The target is a DUF1488 family protein from Rhodoferax, with the sequence: MTDLAIENIRIDAEIGDGVLFTTDVHGVSLRFFVSRQTLGDLERSFLADNHDMLASFERQRDKVKRAVLTTLKFGTSHNITFLQADFFH

The starting binder is a nanobody, numbered sequentially rather than by an antibody scheme: QVQLQESGGGLVQPGSSLRLSCAASGFTFENYSMHWVRQAPGKGPEWVSIITARNGLANYATSVKGRFSISRDNPSKTLYLQMNSLRPEDSAVYYCARLSFYFSSGTLYYEIDYRGQGTQVTVSS

The predicted pose of the binder on its target:
């Protein structure tokens, strides 16, 4: 059993308004994105700036991990997996 | 019932090529990341390669990088390992293996949950 860490957490405006991060599966770096709007909607909170957005991401790490699990079980053909709101339960 | 069946092994000379196949059944093949692992006599299992679900991103053990190529054909539910420039140290039983992903107690993790019976590859003069 091998733990999957959420790594390389950052904001990249060229990708979009949200948080980009990765996880490593045997040296394959899988890339994920979750939007500011999705993070705010999950907490029913307005995220005013990048600091608020990153703090929200950290508070919601377990929900993010569950959304990642859903995409790993479902699969995707994209280079970056955009975590849609319905991936969160 | 999940089944994985490897084939394509054999006895070959150094420098030869072989293509291994793994036929999968009993699950939605395209949704799973897959490994090749190998085990030589008197050694523990050695990871060889991974291919991710659907998008087919791959990685390799340092010892085989540049010589081996993993691929998948999702419609036919088949995993492949193309092995070129074979060396005596590549001699082993080769297994395909299915990965599953889990979340429990705040930890996201993965493990092999099924593997096949294996196919023997022997590289000797």
């Amino acid at each position: 059993m091998t733990d999957l860490a959420i790594e390389n957490i950052r904001i990249d405006a060229e990708i979009g308004d949200g948080v980009l991060f990765t996880t490593d599966v045997h040296g394959v770096s899988l890339r994920f994105f979750v939007s500011r709007q999705t993070l705010g909607d999950l907490e029913r909170s307005f995220l005013a700036d990048n600091h608020d957005m990153l703090a929200s991401f950290e508070r919601q790490r377990d929900k993010v991990k569950r959304a990642v699990l859903t995409t790993l079980k479902f699969g995707t053909s994209h280079n970056i997996t955009f975590l849609q709101a319905d991936f969160f339960h | 019932q999940v089944q994985l069946q490897e084939s394509g092994g054999g006895l070959v000379q150094p420098g030869s090529s072989l293509r291994l196949s793994c036929a999968a059944s009993g699950f939605t093949f395209e949704n799973y990341s897959m490994h090749w692992v190998r085990q030589a006599p008197g050694k523990g299992p050695e990871w060889v390669s991974i291919i991710t679900a659907r998008n087919g991103l791959a990685n390799y053990a340092t010892s085989v990088k540049g010589r081996f190529s993993i691929s998948r054909d999702n419609p036919s539910k088949t995993l492949y390992l193309q092995m070129n420039s074979l060396r005596p140290e590549d001699s082993a039983v080769y297994y395909c293996a299915r990965l599953s992903f889990y979340f429990s107690s705040g930890t996201l993790y993965y493990e092999i949950d099924y593997r096949g019976q294996g196919t023997q590859v022997t590289v000797s003069s």

All structures and mutational effects described here are computed, not measured.

The first mutant is Asn31Tyr + Ala53Gly + Tyr110Ala. Binder Asn31 (CDR1) and Ala53 (CDR2) only graze the target near Leu72. Tyr110 (CDR3) lies against target Thr2, Leu4 and Val25, pairs its backbone with that of Thr2, and hydrogen-bonds to the backbone and side chain of His26. With these mutations installed, the nanobody is predicted to be a far inferior binder. No reliable complex emerges. Losing the well-connected tyrosine is a plausible cause, but the three effects cannot be separated.

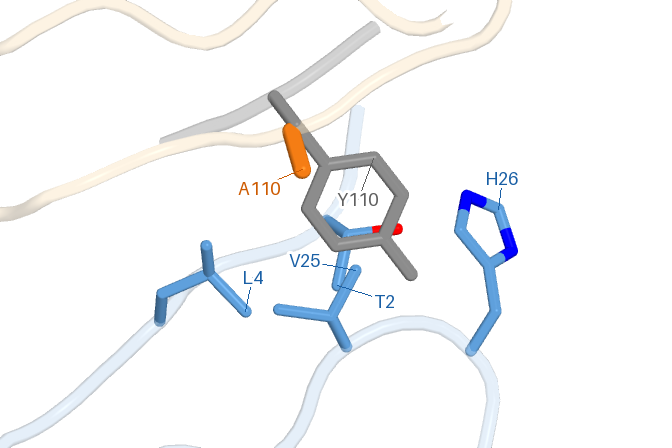
Tyr110Ala beside target Thr2, Leu4, Val25 and His26, with the old side chain gray, the new one orange and target residues blue. Only one of the repeated predictions is pictured each time, with dashes for its possible hydrogen bonds; the description keeps to bonds found in a majority of the models.

Tyr110Leu alone replaces the same tyrosine, which bridges the target's N-terminal segment and His26. When it is introduced into the starting design, predicted binding declines sharply. The binder cannot be placed with confidence. Leucine is hydrophobic but lacks the ring and hydroxyl, suggesting that this design leans on the hydrogen bonds to target His26.

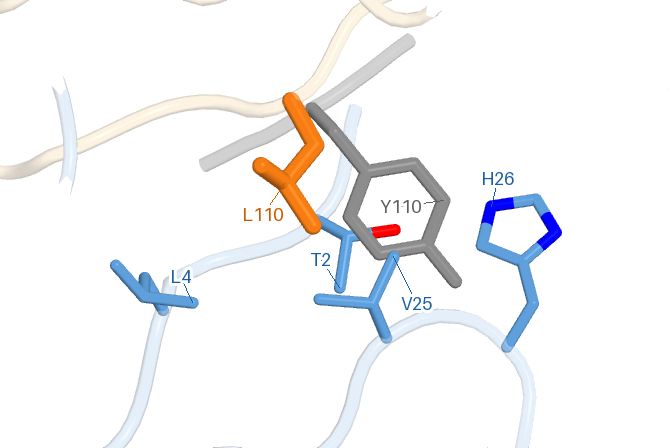
Tyr110Leu with target Thr2, Leu4, Val25 and His26.

Ala53Thr enlarges the CDR2 residue that brushes target Leu72 and Thr76. It would seem to leave predicted affinity far lower. No dependable pose is available to explain this, although a β-branched side chain may crowd the site or distort the binder's loop.

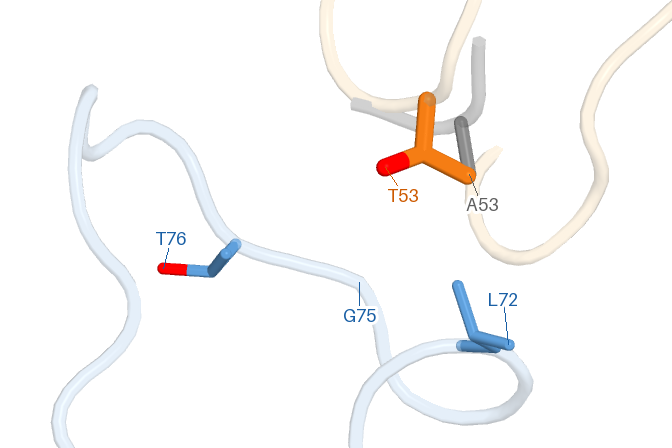
Ala53Thr laid onto the earlier design's pose, with target Leu72, Gly75 and Thr76.

Tyr109His changes a CDR3 residue that rests on target Met1. In the calculation, it appears to compromise binding severely. The docking becomes uncertain, perhaps because the smaller, more polar imidazole is a poorer partner for methionine.

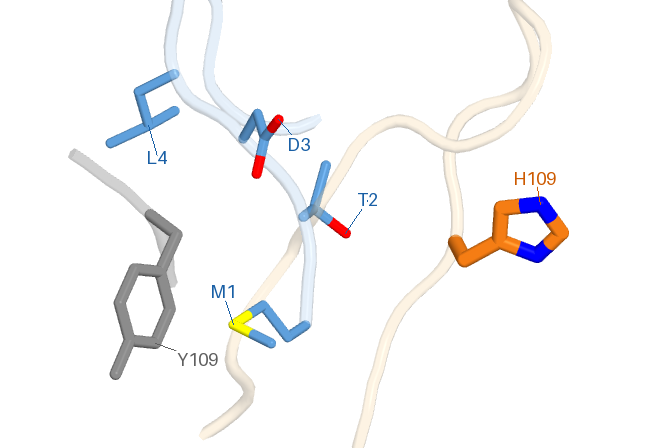
Tyr109His superposed on the earlier pose, with target Met1, Thr2, Asp3 and Leu4.

Phe101Ile alters the CDR3 residue covering target Leu4, Val25 and Leu72. Carrying it, the nanobody is expected to bind far worse than the running best. No convincing binding mode is found. Isoleucine probably lacks the reach and flat face needed to span these three hydrophobic residues.

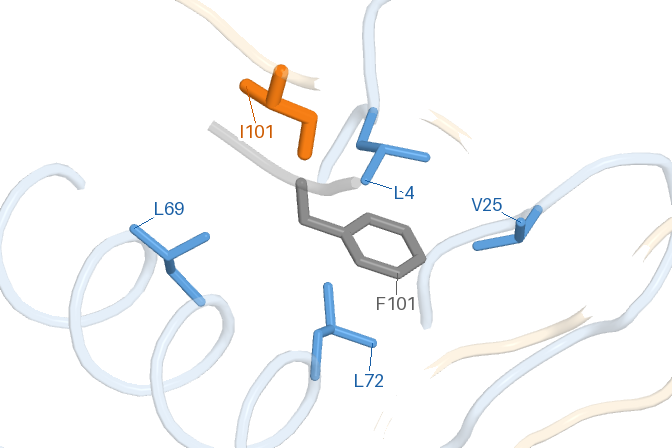
Phe101Ile superposed on the earlier pose, with target Leu4, Val25, Leu69 and Leu72.

Asn59Gly removes a CDR2 side chain that hydrogen-bonds to the backbone of target His26 and touches Gly27. With glycine installed, the binder is predicted to be much inferior. Its placement is unresolved, which may reflect the lost hydrogen bond, a more flexible backbone, or both.

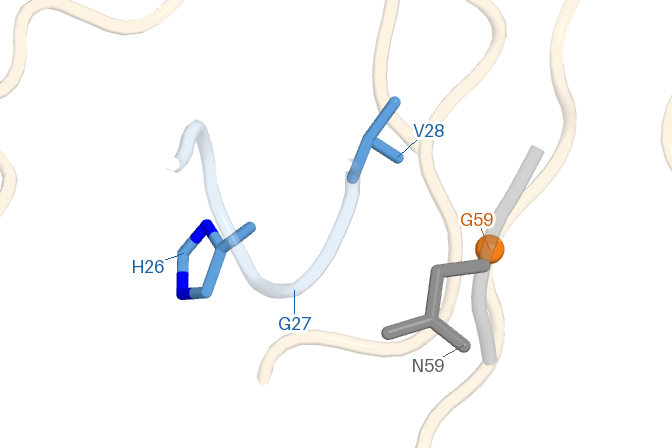
Asn59Gly laid onto the earlier pose, with target His26, Gly27 and Val28.

Phe103Leu trims a CDR3 residue lying against target Asp62, Lys65 and Arg66. When it is introduced into the running best, still the starting design, modelled binding improves. Leu103 retains the contacts with target Lys65 and Arg66 and gives up Asp62. A compact aliphatic group may fit the hydrocarbon stems of these helical residues without pressing a ring against the carboxylate. The mutation is carried forward.

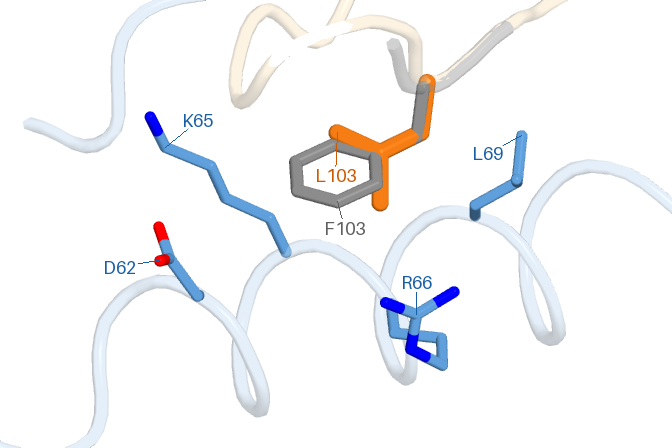
Phe103Leu with target Asp62, Lys65, Arg66 and Leu69.

Ser33Phe replaces a CDR1 serine that makes no persistent target contact. It would seem to leave computed affinity higher. Phe33 reaches target Val25, Leu30 and Leu72, probably burying more of the hydrophobic surface already engaged by binder Phe101. This mutant becomes the running best.

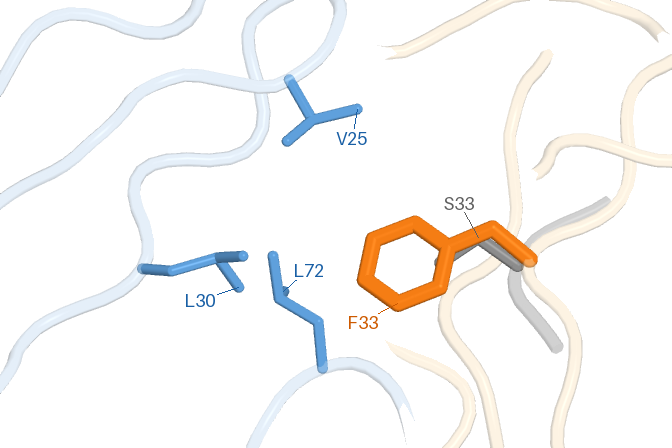
Ser33Phe with target Val25, Leu30 and Leu72.

Tyr110Arg replaces a tyrosine that, in the running best, retains its backbone pairing with target Thr2 and its contacts with Thr2, Leu4 and Val25, but no longer hydrogen-bonds to His26. The mutation appears to compromise predicted binding. Arg110 keeps the pairing and bonds to His26 but loses Val25. Elsewhere, binder Ala53, Tyr102 and Tyr109 gain contacts with target Gly75, Met1 and Asp3, respectively, while binder Thr52 leaves target Val28. A charge beside hydrophobic residues may cost more than these additions return.

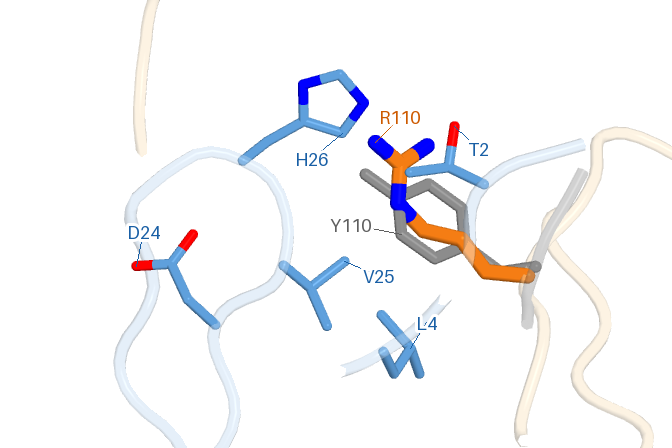
Tyr110Arg with target Thr2, Leu4, Asp24, Val25 and His26.

His35Ser + Ala53Gly + Leu57Thr shortens three binder residues. His35 (CDR1) touches and hydrogen-bonds to target His26, while in CDR2 Ala53 grazes target Gly75 and Leu57 meets target Val28. Carrying all three mutations, the nanobody is predicted to bind better than the running best. Ser35 and Gly53 make no stable contacts, and Thr57 stays on Val28. The contacts do not explain the gain, though relief of crowding is possible. All three are kept.

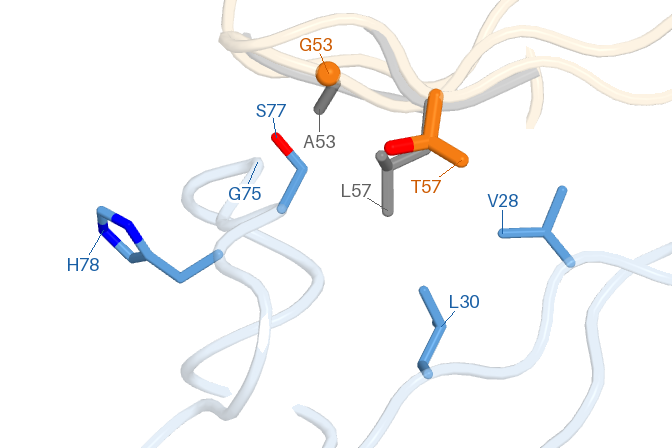
Leu57Thr and Ala53Gly with target Val28, Leu30, Gly75, Ser77 and His78.

Thr57Leu reverses one of those mutations, at the position touching target Val28. With leucine restored, the binder is predicted to be about equivalent. Leu57 makes the same contact, so the preceding gain probably comes from His35Ser, Ala53Gly or both. The running best retains Thr57.

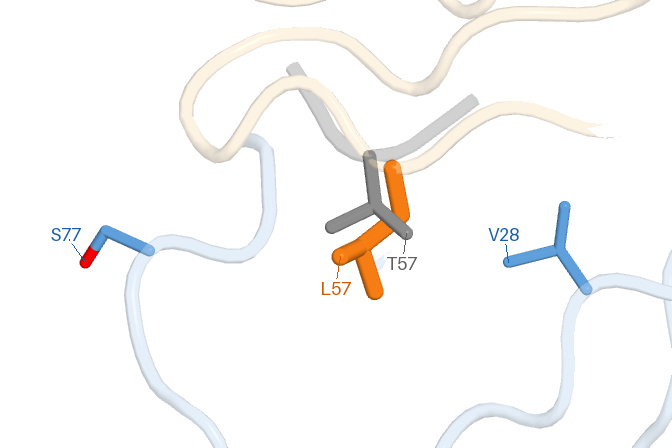
Thr57Leu with target Val28 and Ser77.

Ile50Leu moves the branch point of a CDR2 side chain set against target Val25 and His26. When it is introduced into the running best, computed binding holds roughly steady. Leu50 keeps both partners and adds target Val28, while binder Asn59 no longer rests on target Gly27. Either aliphatic residue seems adequate, and Ile50 stays.

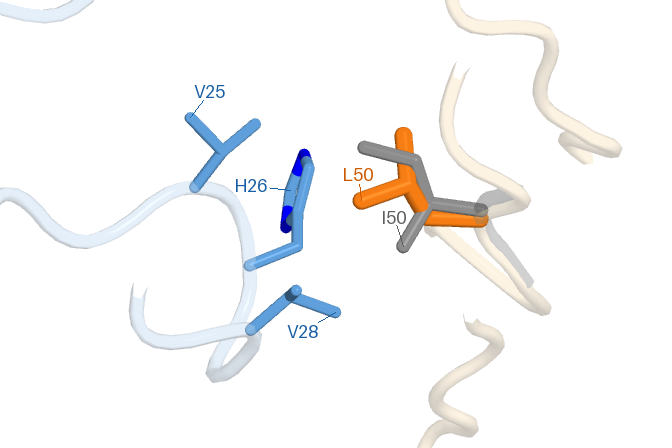
Ile50Leu with target Val25, His26 and Val28.

Tyr102Lys puts a charge at a CDR3 position that only skims target Leu69. It would seem to leave predicted affinity about where it was. Lys102 is equally peripheral, although binder Leu108 gains a contact with target Lys65. The side chain probably contributes little to the interface, and the mutation is not adopted.

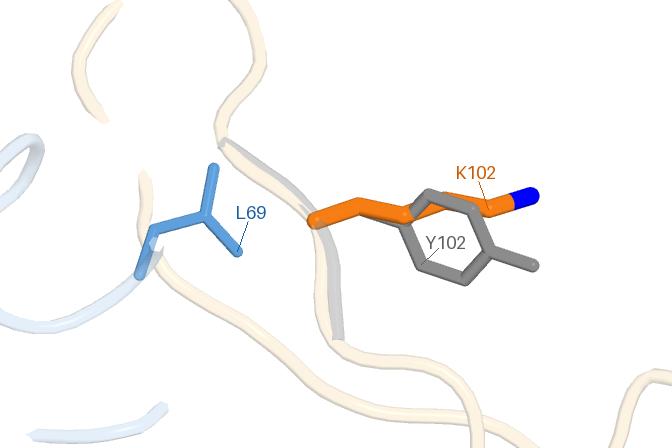
Tyr102Lys with target Leu69.

Ile50Asn + Tyr109His + Tyr110Trp alters CDR2 and CDR3 together. Ile50 contacts target Val25 and His26, and Tyr109 contacts target Met1. Tyr110, backbone-paired with target Thr2, now lies against Thr2, Leu4, Val25 and His26. In the calculation, the combination appears to compromise binding severely. The nanobody adopts a different pose in which none of the new residues holds a target contact. Added polarity at position 50, the histidine that was unfavorable alone, and the bulk of tryptophan could each contribute.

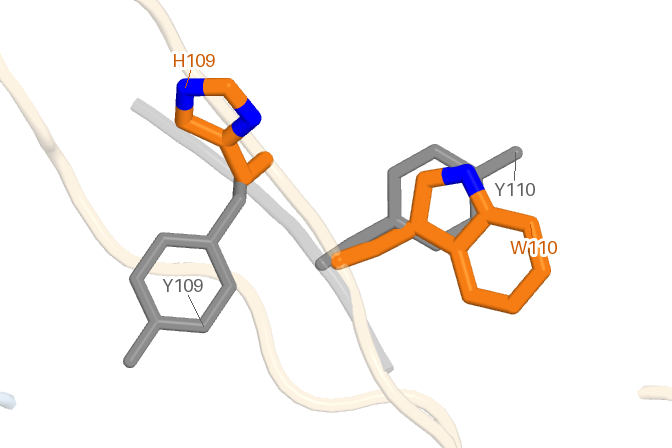
Tyr110Trp and Tyr109His, with the old binder laid onto the new pose and no target residue near enough to draw.

Tyr110Thr puts a small polar residue in place of the tyrosine adjoining target Thr2, Leu4, Val25 and His26. Carrying it, the nanobody is expected to bind much like the running best, which remains unchanged. Thr110 keeps only the backbone pairing with Thr2 and the contact with Leu4. The ring thus seems dispensable here. The contrast with Tyr110Leu may reflect support from the intervening mutations or a difference between threonine and leucine, since the two are tested in different backgrounds.

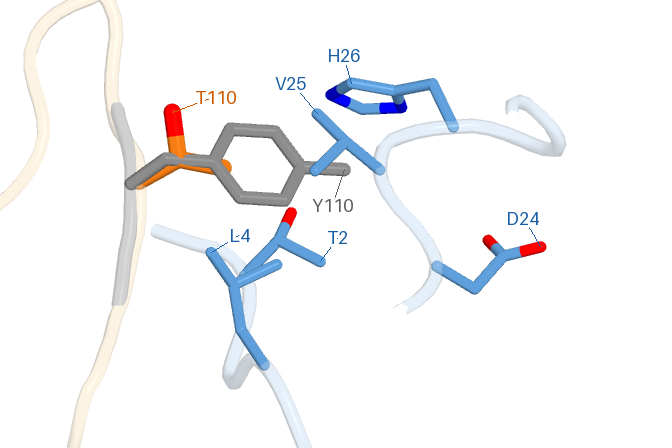
Tyr110Thr with target Thr2, Leu4, Asp24, Val25 and His26.

Asn59Gln + Leu103Tyr + Tyr110Ser changes that tyrosine along with the asparagine bonded to the target His26 backbone and the leucine on target Lys65 and Arg66. With these installed, the binder is predicted to be far inferior. Gln59 bonds instead to the backbone of target Gly27 and touches Gly27 and Val28. Tyr103 adds packing and a hydrogen bond to target Asp62, while Ser110 makes the same contacts as threonine. The shifted bond at position 59 and the return of a ring at 103 are plausible causes, but neither is isolated.

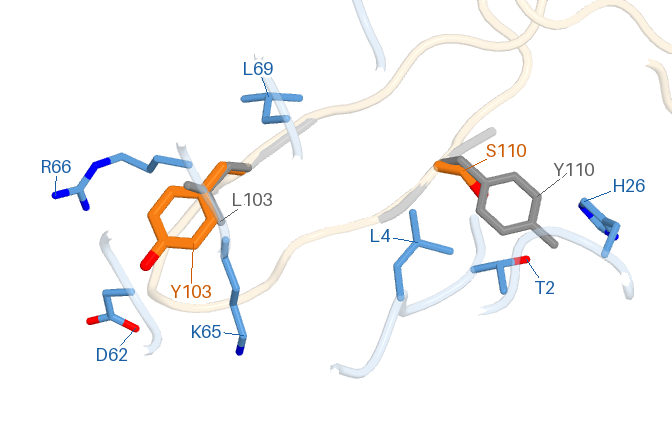
Tyr110Ser and Leu103Tyr with target Thr2, Leu4, His26, Asp62, Lys65 and Arg66.

Phe101Leu + Gly106Gln + Tyr110Phe lies wholly in CDR3. Phe101 covers target Leu4, Val25 and Leu72, the Gly106 backbone hydrogen-bonds to target Lys65, and Tyr110 spans target Thr2, Leu4, Val25 and His26. When the set is introduced into the running best, predicted binding declines steeply. No trustworthy pose results. Leucine may share the shortcoming of isoleucine at position 101, or glutamine may strain a turn suited to glycine, but the individual effects are unknown.

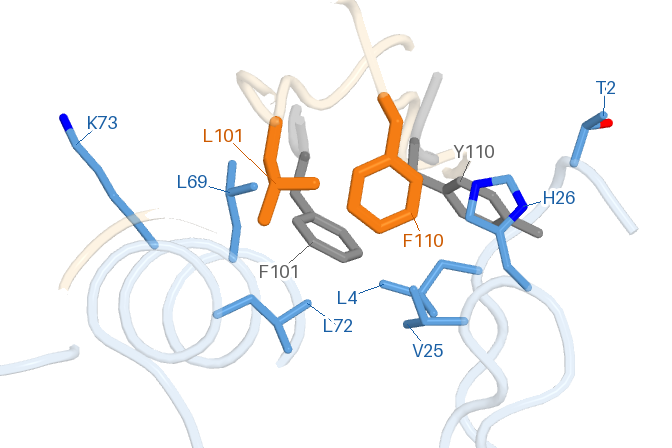
Tyr110Phe and Phe101Leu with target Thr2, Leu4, Val25, His26, Leu69, Leu72 and Lys73.

The best design overall carries Ser33Phe + His35Ser + Ala53Gly + Leu57Thr + Phe103Leu. It has a confidently modelled interface and is predicted to bind far better than the start. Its sequence is: QVQLQESGGGLVQPGSSLRLSCAASGFTFENYFMSWVRQAPGKGPEWVSIITGRNGTANYATSVKGRFSISRDNPSKTLYLQMNSLRPEDSAVYYCARLSFYLSSGTLYYEIDYRGQGTQVTVSS

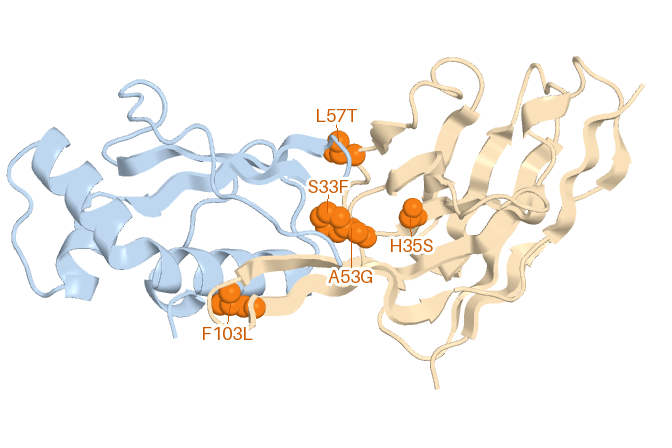
The final complex, with the target pale blue, the binder pale orange and side chains differing from the start as orange spheres.

Against this target, the predictions favor aromatic residues at binder positions 33 and 101, covering the hydrophobic surface of target Leu4, Val25, Leu30 and Leu72. In the modelled complex, binder Leu108 and Tyr110 pair their backbones with target Leu4 and Thr2, and the binder Gly106 backbone bonds to target Lys65. The predictions also prefer tyrosine over histidine at 109 against target Met1, leucine over phenylalanine at 103 against target Lys65 and Arg66, and asparagine at 59 for the target His26 backbone. Small residues at 35 and 53 are favored as a pair. Position 50 accepts isoleucine or leucine, 57 threonine or leucine, and 102 tyrosine or lysine. Position 110 accepts threonine in the final background, whereas leucine and arginine are disfavored in earlier ones. The predictions further argue against threonine at 53, glycine at 59 and loss of the ring at 101.